Interviewer: The target is a PqqD family protein from Streptomyces cacaoi: MPVPSTHLYWARCPGGIAVLDPKADRWYQFDGRGAVIWEALAAQGTTDGLAEEFARQDGSDTAAGQQDAITAFITALSDTGLICEAPRRRGGTRRAR

The starting nanobody, numbered sequentially along its chain, is: EVQLVESGGGLVQAGGFLRLSCELRGSTLSTSVMAWFRQAPGKEREFVAGMYPGMSLYEFVKGRFTISRDNAKSTVYLQMSSLKPEDTAIYFCARVRRWRSIRDVEGVDYWGRGTQVTVSS

Folding the sequences together gives this model.
């Protein structure tokens, strides 16, 4: 499961989450479901259960359709370097904090 | 046929504000990658701000501009504040093929005609 890239500075603010990417000299704002997805990755390391919750909130969409939207959002995060993939093979443990 | 119709440009004094609008016709806004670019005289067209559902990206503007959308009106907005003379440009609405190409002129599949913003000192 992808995790937020360690070079980013981010904080909750009114209206969502602000992310500064100092390596790229850009900033991002997440709101609505984007903010929920980001916090799930950052705090829980997973988006499990989010598609079902979003579908329940909408009342008309399926969990599969919501999962497709979540997956597309995660792909967009990866494309911009805001998240990185989990290690692909086990060799030794690299310490995160 | 996909069309992008900008409005809201004009002449404004430094420190002022404008709201640009871009209506997307012939396609679904809620799933589109949308962006604003600008082009000053003699300069290359450059990315300003872009939007995917739930995520916005900004360059060069340090919180002075906010991109937003109203899906019911099929309209994207660029709220511009604390305007400076260097913001003077033609502003173009764009629909981009993919998020990964959002900053690239070559990634745009449809352009609007542009709206002029002029900021006087």
């Amino acid at each position: 499961m992808p995790v937020p890239s360690t070079h980013l500075y981010w904080a909750r603010c009114p209206g969502g989450i602000a992310v500064l990417d100092p390596k790229a000299d850009r900033w991002y704002q997440f709101d609505g479901r984007g903010a929920v997805i980001w916090e799930a990755l950052a705090a829980q390391g997973t988006t499990d259960g989010l598609a079902e919750e979003f579908a329940r909130q909408d009342g008309s969409d399926t969990a599969a359709g919501q999962q497709d939207a979540i997956t597309a959002f995660i792909t967009a995060l990866s494309d911009t370097g805001l998240i990185c993939e989990a290690p692909r093979r086990r060799g030794g443990t690299r310490r995160a904090r | 046929e996909v069309q992008l119709v900008e409005s809201g440009g004009g002449l404004v004094q430094a420190g002022g504000f404008l709201r640009l609008s871009c209506e997307l016709r012939g396609s679904t806004l809620s799933t589109s990658v949308m962006a604003w670019f600008r082009q000053a005289p003699g300069k290359e067209r450059e990315f300003v701000a872009g939007m995917y559902p739930g995520m916005s990206l900004y360059e060069f503007v340090k919180g002075r501009f906010t991109i937003s959308r109203d899906n019911a009106k099929s309209t994207v907005y660029l709220q511009m504040s604390s305007l400076k003379p260097e913001d003077t440009a033609i502003y173009f609405c764009a629909r981009v093929r993919r998020w990964r190409s959002i900053r690239d002129v070559e990634g745009v599949d449809y352009w609007g005609r542009g709206t002029q913003v002029t900021v006087s000192s």

Designer: Every effect here is computed from predicted structures, and none has been confirmed by experiment.

Interviewer: What does Tyr58Lys do in the binder's CDR2?

Designer: It is expected to hurt badly. Tyr58 lies against the target's Trp27, and their backbones share a hydrogen bond. With lysine, the complex has no reliable predicted arrangement. A flexible, charged chain is probably a poor substitute for a ring beside tryptophan.

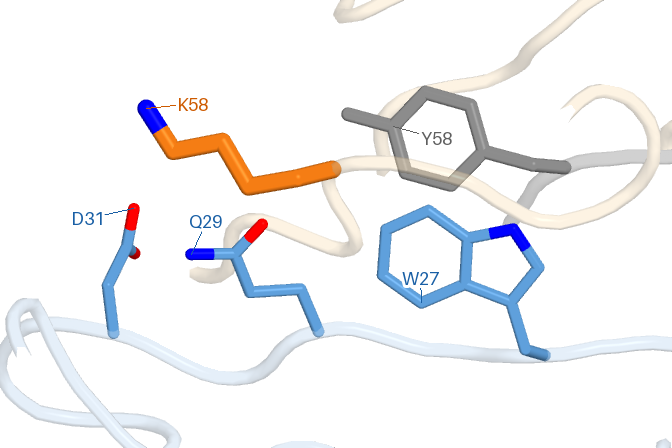
Tyr58Lys overlaid on the earlier pose near Trp27, Gln29 and Asp31, with the old side chain gray, the new one orange and target residues blue. Only one of the repeated predictions is pictured each time, with dashes for its possible hydrogen bonds; the description keeps to bonds found in a majority of the models.

Interviewer: And Arg100Tyr, in CDR3?

Designer: Predicted affinity is far lower. Arg100 forms a salt bridge with Asp79 on a target helix, which uncharged tyrosine cannot do. That loss may be the cause, though the mutant's placement is too uncertain to read its contacts.

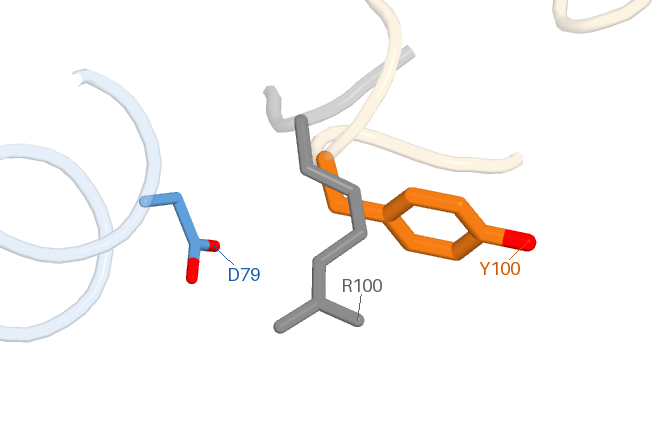
Arg100Tyr overlaid on the earlier pose, with the target's Asp79.

Interviewer: How does Tyr58Leu fare?

Designer: It is predicted to be strongly deleterious, and no dependable pose emerges. Leucine is hydrophobic but has no flat aromatic face, which suggests that the target's Trp27 needs more than a greasy neighbor.

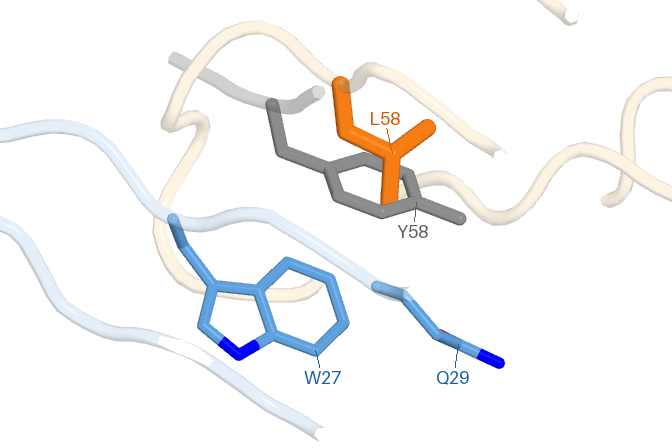
Tyr58Leu with the target's Trp27 and Gln29.

Interviewer: What about Pro53Phe, in CDR2?

Designer: That is expected to hurt. Pro53 only grazes the target's Phe73, and the phenylalanine mutant cannot be placed with confidence. So slight a contact explains little. Proline restricts the backbone, so it may be holding the loop in shape.

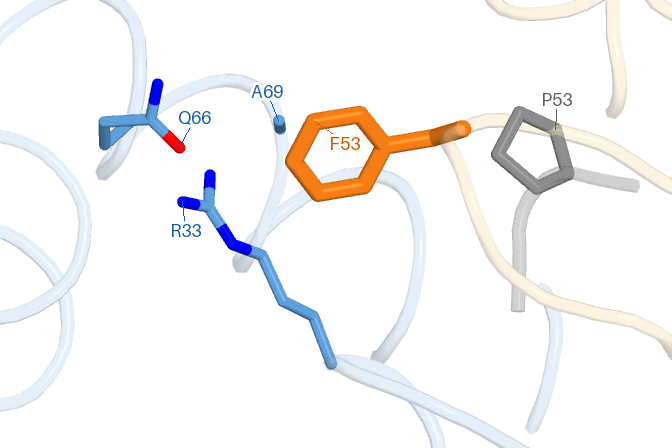
Pro53Phe with the target's Arg33, Gln66 and Ala69.

Interviewer: What happens next door with Tyr52Arg?

Designer: Predicted affinity is higher, and this mutant becomes the baseline. Tyr52 rests against Phe73 on the target's helix. Arginine keeps that contact, extends to Ala76 and hydrogen bonds to the backbone of Ala72. Its long chain can lie along the helix while presenting a polar tip, which plausibly accounts for the gain.

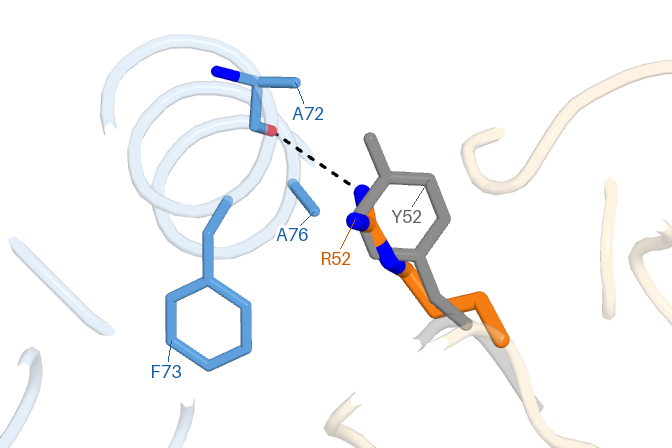
Tyr52Arg with the target's Ala72, Phe73 and Ala76.

Interviewer: With Arg52 in place, what does Met55Ile do?

Designer: It is predicted to be deleterious. Met55 nestles among the target's Phe30, Phe73, Ala76 and Leu77, between strand and helix. Isoleucine keeps the phenylalanines but loses Ala76 and Leu77, probably because it is shorter and branched. A new contact between the binder's Lys62 and the target's Trp27 does not appear to compensate.

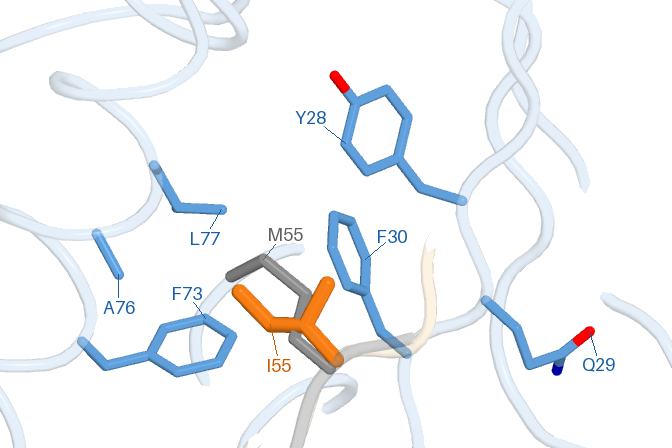
Met55Ile with the target's Tyr28, Gln29, Phe30, Phe73, Ala76 and Leu77.

Interviewer: And Tyr58Val?

Designer: Predicted affinity is lower than the baseline's. Valine preserves the backbone hydrogen bond to the target's Trp27 but loses the side-chain packing. The binder's Arg100 also loses its salt bridge to Asp79, so the cost may extend beyond the mutated site.

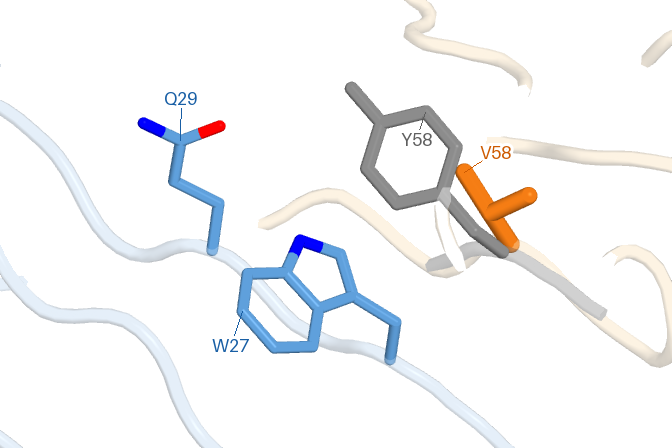
Tyr58Val with the target's Trp27 and Gln29.

Interviewer: What does Leu57Ala do in the same loop?

Designer: It is expected to hurt a great deal. Leu57 sits against Arg26 and Tyr28 on the target's strand. A methyl group probably cannot cover that surface, and the prediction settles on no clear binding arrangement.

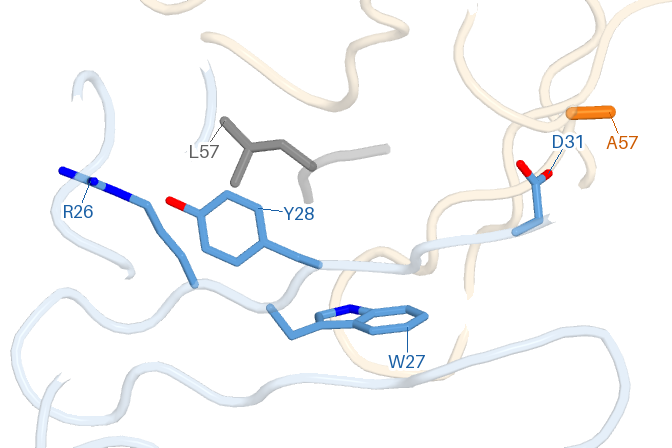
Leu57Ala overlaid on the earlier pose, with the target's Arg26, Trp27, Tyr28 and Asp31.

Interviewer: And Leu57Arg?

Designer: This is predicted to be strongly deleterious, again with an uncertain pose. Arginine has ample length, but it would bring positive charge close to the target's Arg26, where leucine offers a nonpolar surface. Repulsion is a reasonable suspicion.

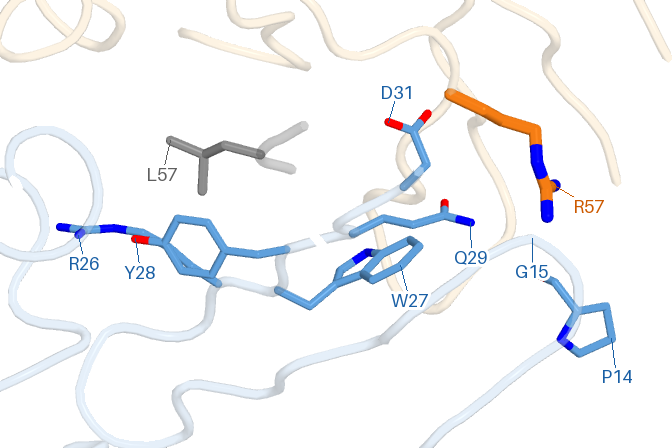
Leu57Arg overlaid on the earlier pose, with target residues including Arg26, Trp27 and Tyr28.

Interviewer: How about Leu57Ile?

Designer: It is predicted to be neutral, so the baseline keeps leucine. Isoleucine meets the same target residues, Arg26 and Tyr28. Similar size and hydrophobicity seem to matter more here than where the chain branches.

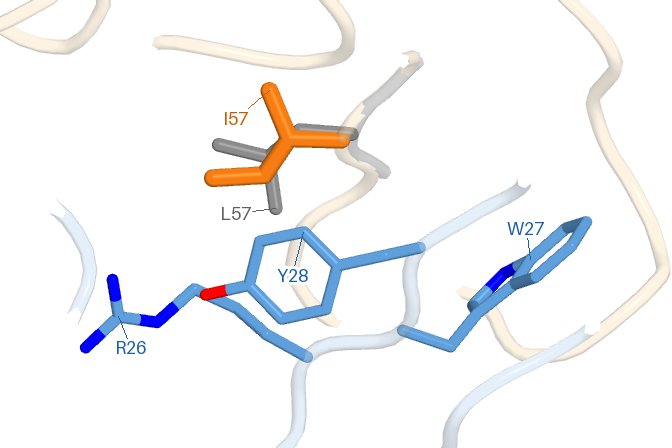
Leu57Ile with the target's Arg26, Trp27 and Tyr28.

Interviewer: What does Ser32Gln do in CDR1?

Designer: It is expected to help, and Gln32 joins Arg52 in the baseline. Neither serine nor glutamine makes a consistent contact with the target, so the contacts do not explain the gain. An indirect effect on the binder's loops is possible.

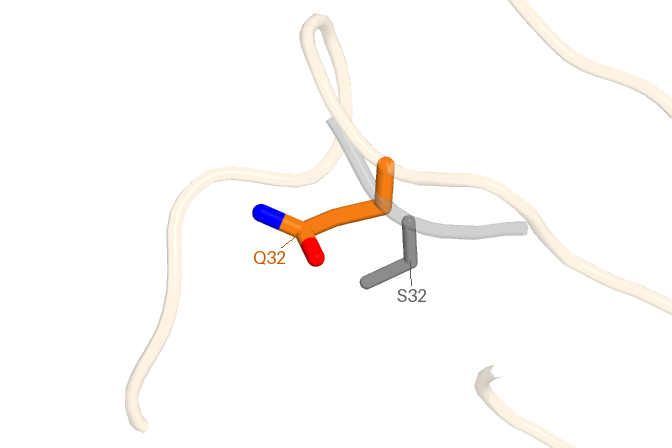
Ser32Gln, with no target residue close enough to be drawn.

Interviewer: From that baseline, how does Tyr58Trp fare?

Designer: Predicted affinity is much lower. Tryptophan keeps both the backbone hydrogen bond and the packing with the target's Trp27, and also reaches Tyr28 and Gln29. The contacts alone do not explain the drop. Since lysine, leucine and valine also fall short, the site may need tyrosine's particular size and shape.

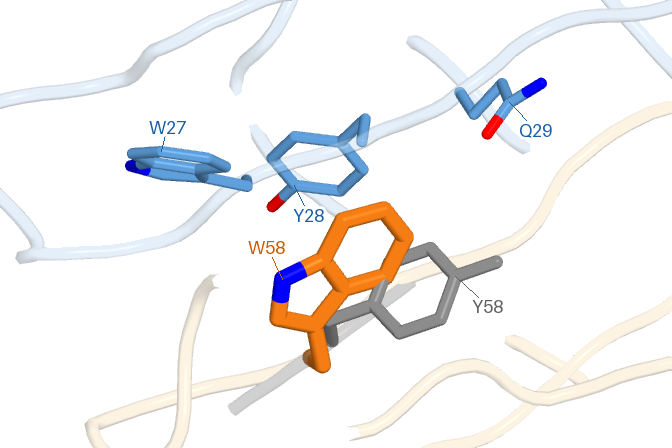
Tyr58Trp with the target's Trp27, Tyr28 and Gln29.

Interviewer: What about Leu57Lys?

Designer: It is expected to hurt severely, and the complex loses any well-defined pose. Like arginine, lysine would put a positive charge where leucine touches the target's Arg26 and Tyr28. Taken with alanine and isoleucine, this points to a need for nonpolar bulk.

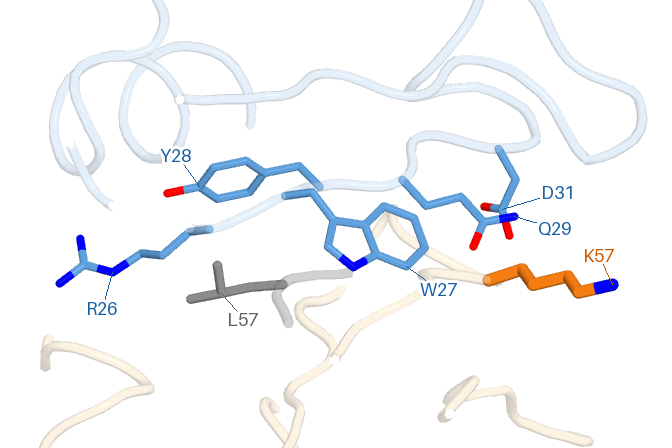
Leu57Lys overlaid on the earlier pose, with target residues including Arg26, Trp27 and Tyr28.

Interviewer: What does Arg100Tyr do now that Arg52 and Gln32 are present?

Designer: It is predicted to be deleterious, though less so than in the starting design. Arginine both leans against the target's Asp79 and forms a salt bridge with it. Tyrosine retains only the packing, which suggests that the charge pairing matters.

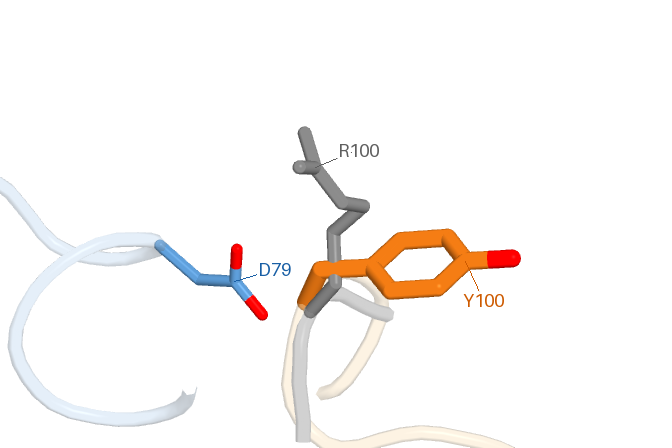
Arg100Tyr with the target's Asp79.

Interviewer: And Glu59Trp, in CDR2?

Designer: Predicted affinity is sharply lower. Glu59 lies alongside the target's Arg26 and pairs with its charge. Tryptophan still touches Arg26, but the salt bridge is gone. The acid may be especially useful because the binder's own Arg103 is also near Arg26, crowding positive charges together.

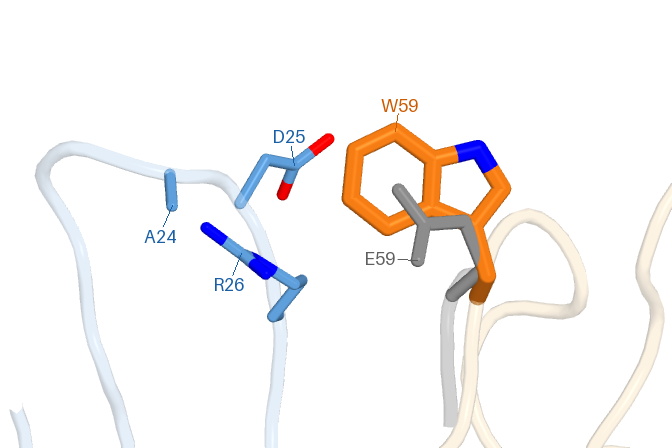
Glu59Trp with the target's Ala24, Asp25 and Arg26.

Interviewer: What comes of Arg52Ile?

Designer: That is expected to hurt. In this baseline, Arg52 lies against the target's Phe73 and Ala76, although its hydrogen bond to Ala72 is no longer evident. Isoleucine loses Phe73 and only brushes Ala76. Considering tyrosine as well, reach along the helix seems to count for more than hydrophobicity.

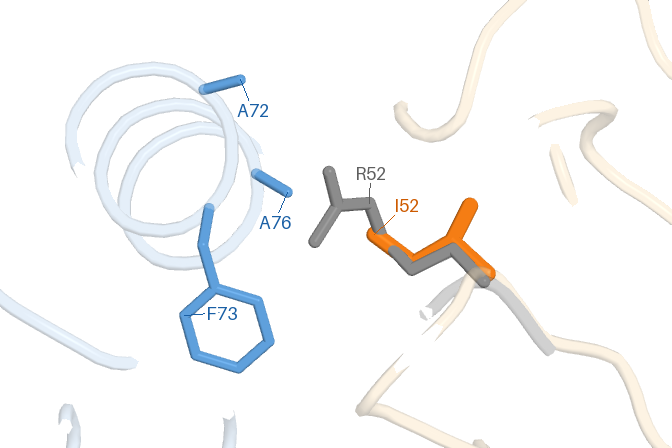
Arg52Ile with the target's Ala72, Phe73 and Ala76.

Interviewer: And Trp99Asn, in CDR3?

Designer: It is predicted to be highly deleterious. Trp99 spans the target's Tyr28 on the strand and Ala76 and Thr80 on the helix, whereas small, polar asparagine makes no lasting contact. The binder's Arg52 also loses Phe73, and Arg100 no longer rests against Asp79. The large ring may therefore steady the surrounding interface.

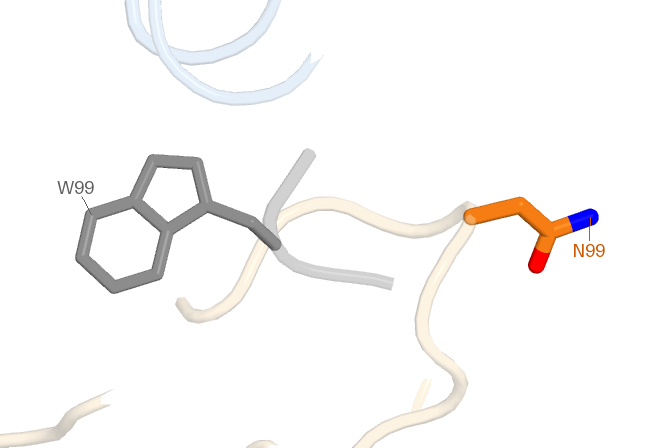
Trp99Asn, with the earlier binder overlaid on the new pose and no target residue close enough to be drawn.

Interviewer: Which design comes out best overall?

Designer: The one carrying Tyr52Arg and Ser32Gln. Its predicted affinity is far higher than the starting design's, and its modelled interface is moderately confident. Its sequence is: EVQLVESGGGLVQAGGFLRLSCELRGSTLSTQVMAWFRQAPGKEREFVAGMRPGMSLYEFVKGRFTISRDNAKSTVYLQMSSLKPEDTAIYFCARVRRWRSIRDVEGVDYWGRGTQVTVSS

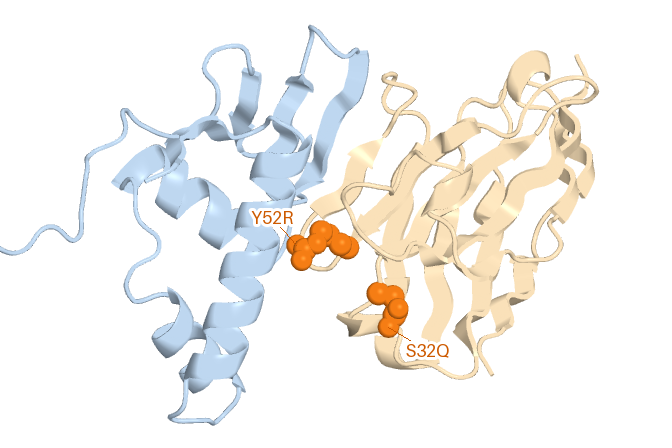
The whole final complex, with the target pale blue, the binder pale orange and the side chains at Gln32 and Arg52 as orange spheres.

Interviewer: What does this target want from a binder?

Designer: The predictions favor a CDR2 that runs along the target's strand, with backbone hydrogen bonds from the binder's Gly54, Ser56 and Tyr58 to the target's Asp31, Gln29 and Trp27, respectively. On the binder, they favor leucine or isoleucine at 57 against Arg26 and Tyr28, tyrosine at 58 against Trp27, and an acid at 59 to pair with Arg26.

Toward the target's helix, they favor long side chains: arginine at 52 over Phe73 and Ala76, methionine at 55 reaching Leu77, tryptophan at 99 bridging strand and helix, and arginine at 100 pairing with Asp79. Proline at 53 and glutamine at 32 are also preferred, for reasons the contacts leave open.

They disfavor a tiny or positively charged residue at 57, shorter side chains at 52, 55 and 99, and trading either salt bridge for an aromatic ring. At 58 they disfavor every replacement tried, even the tryptophan that touches more of the target.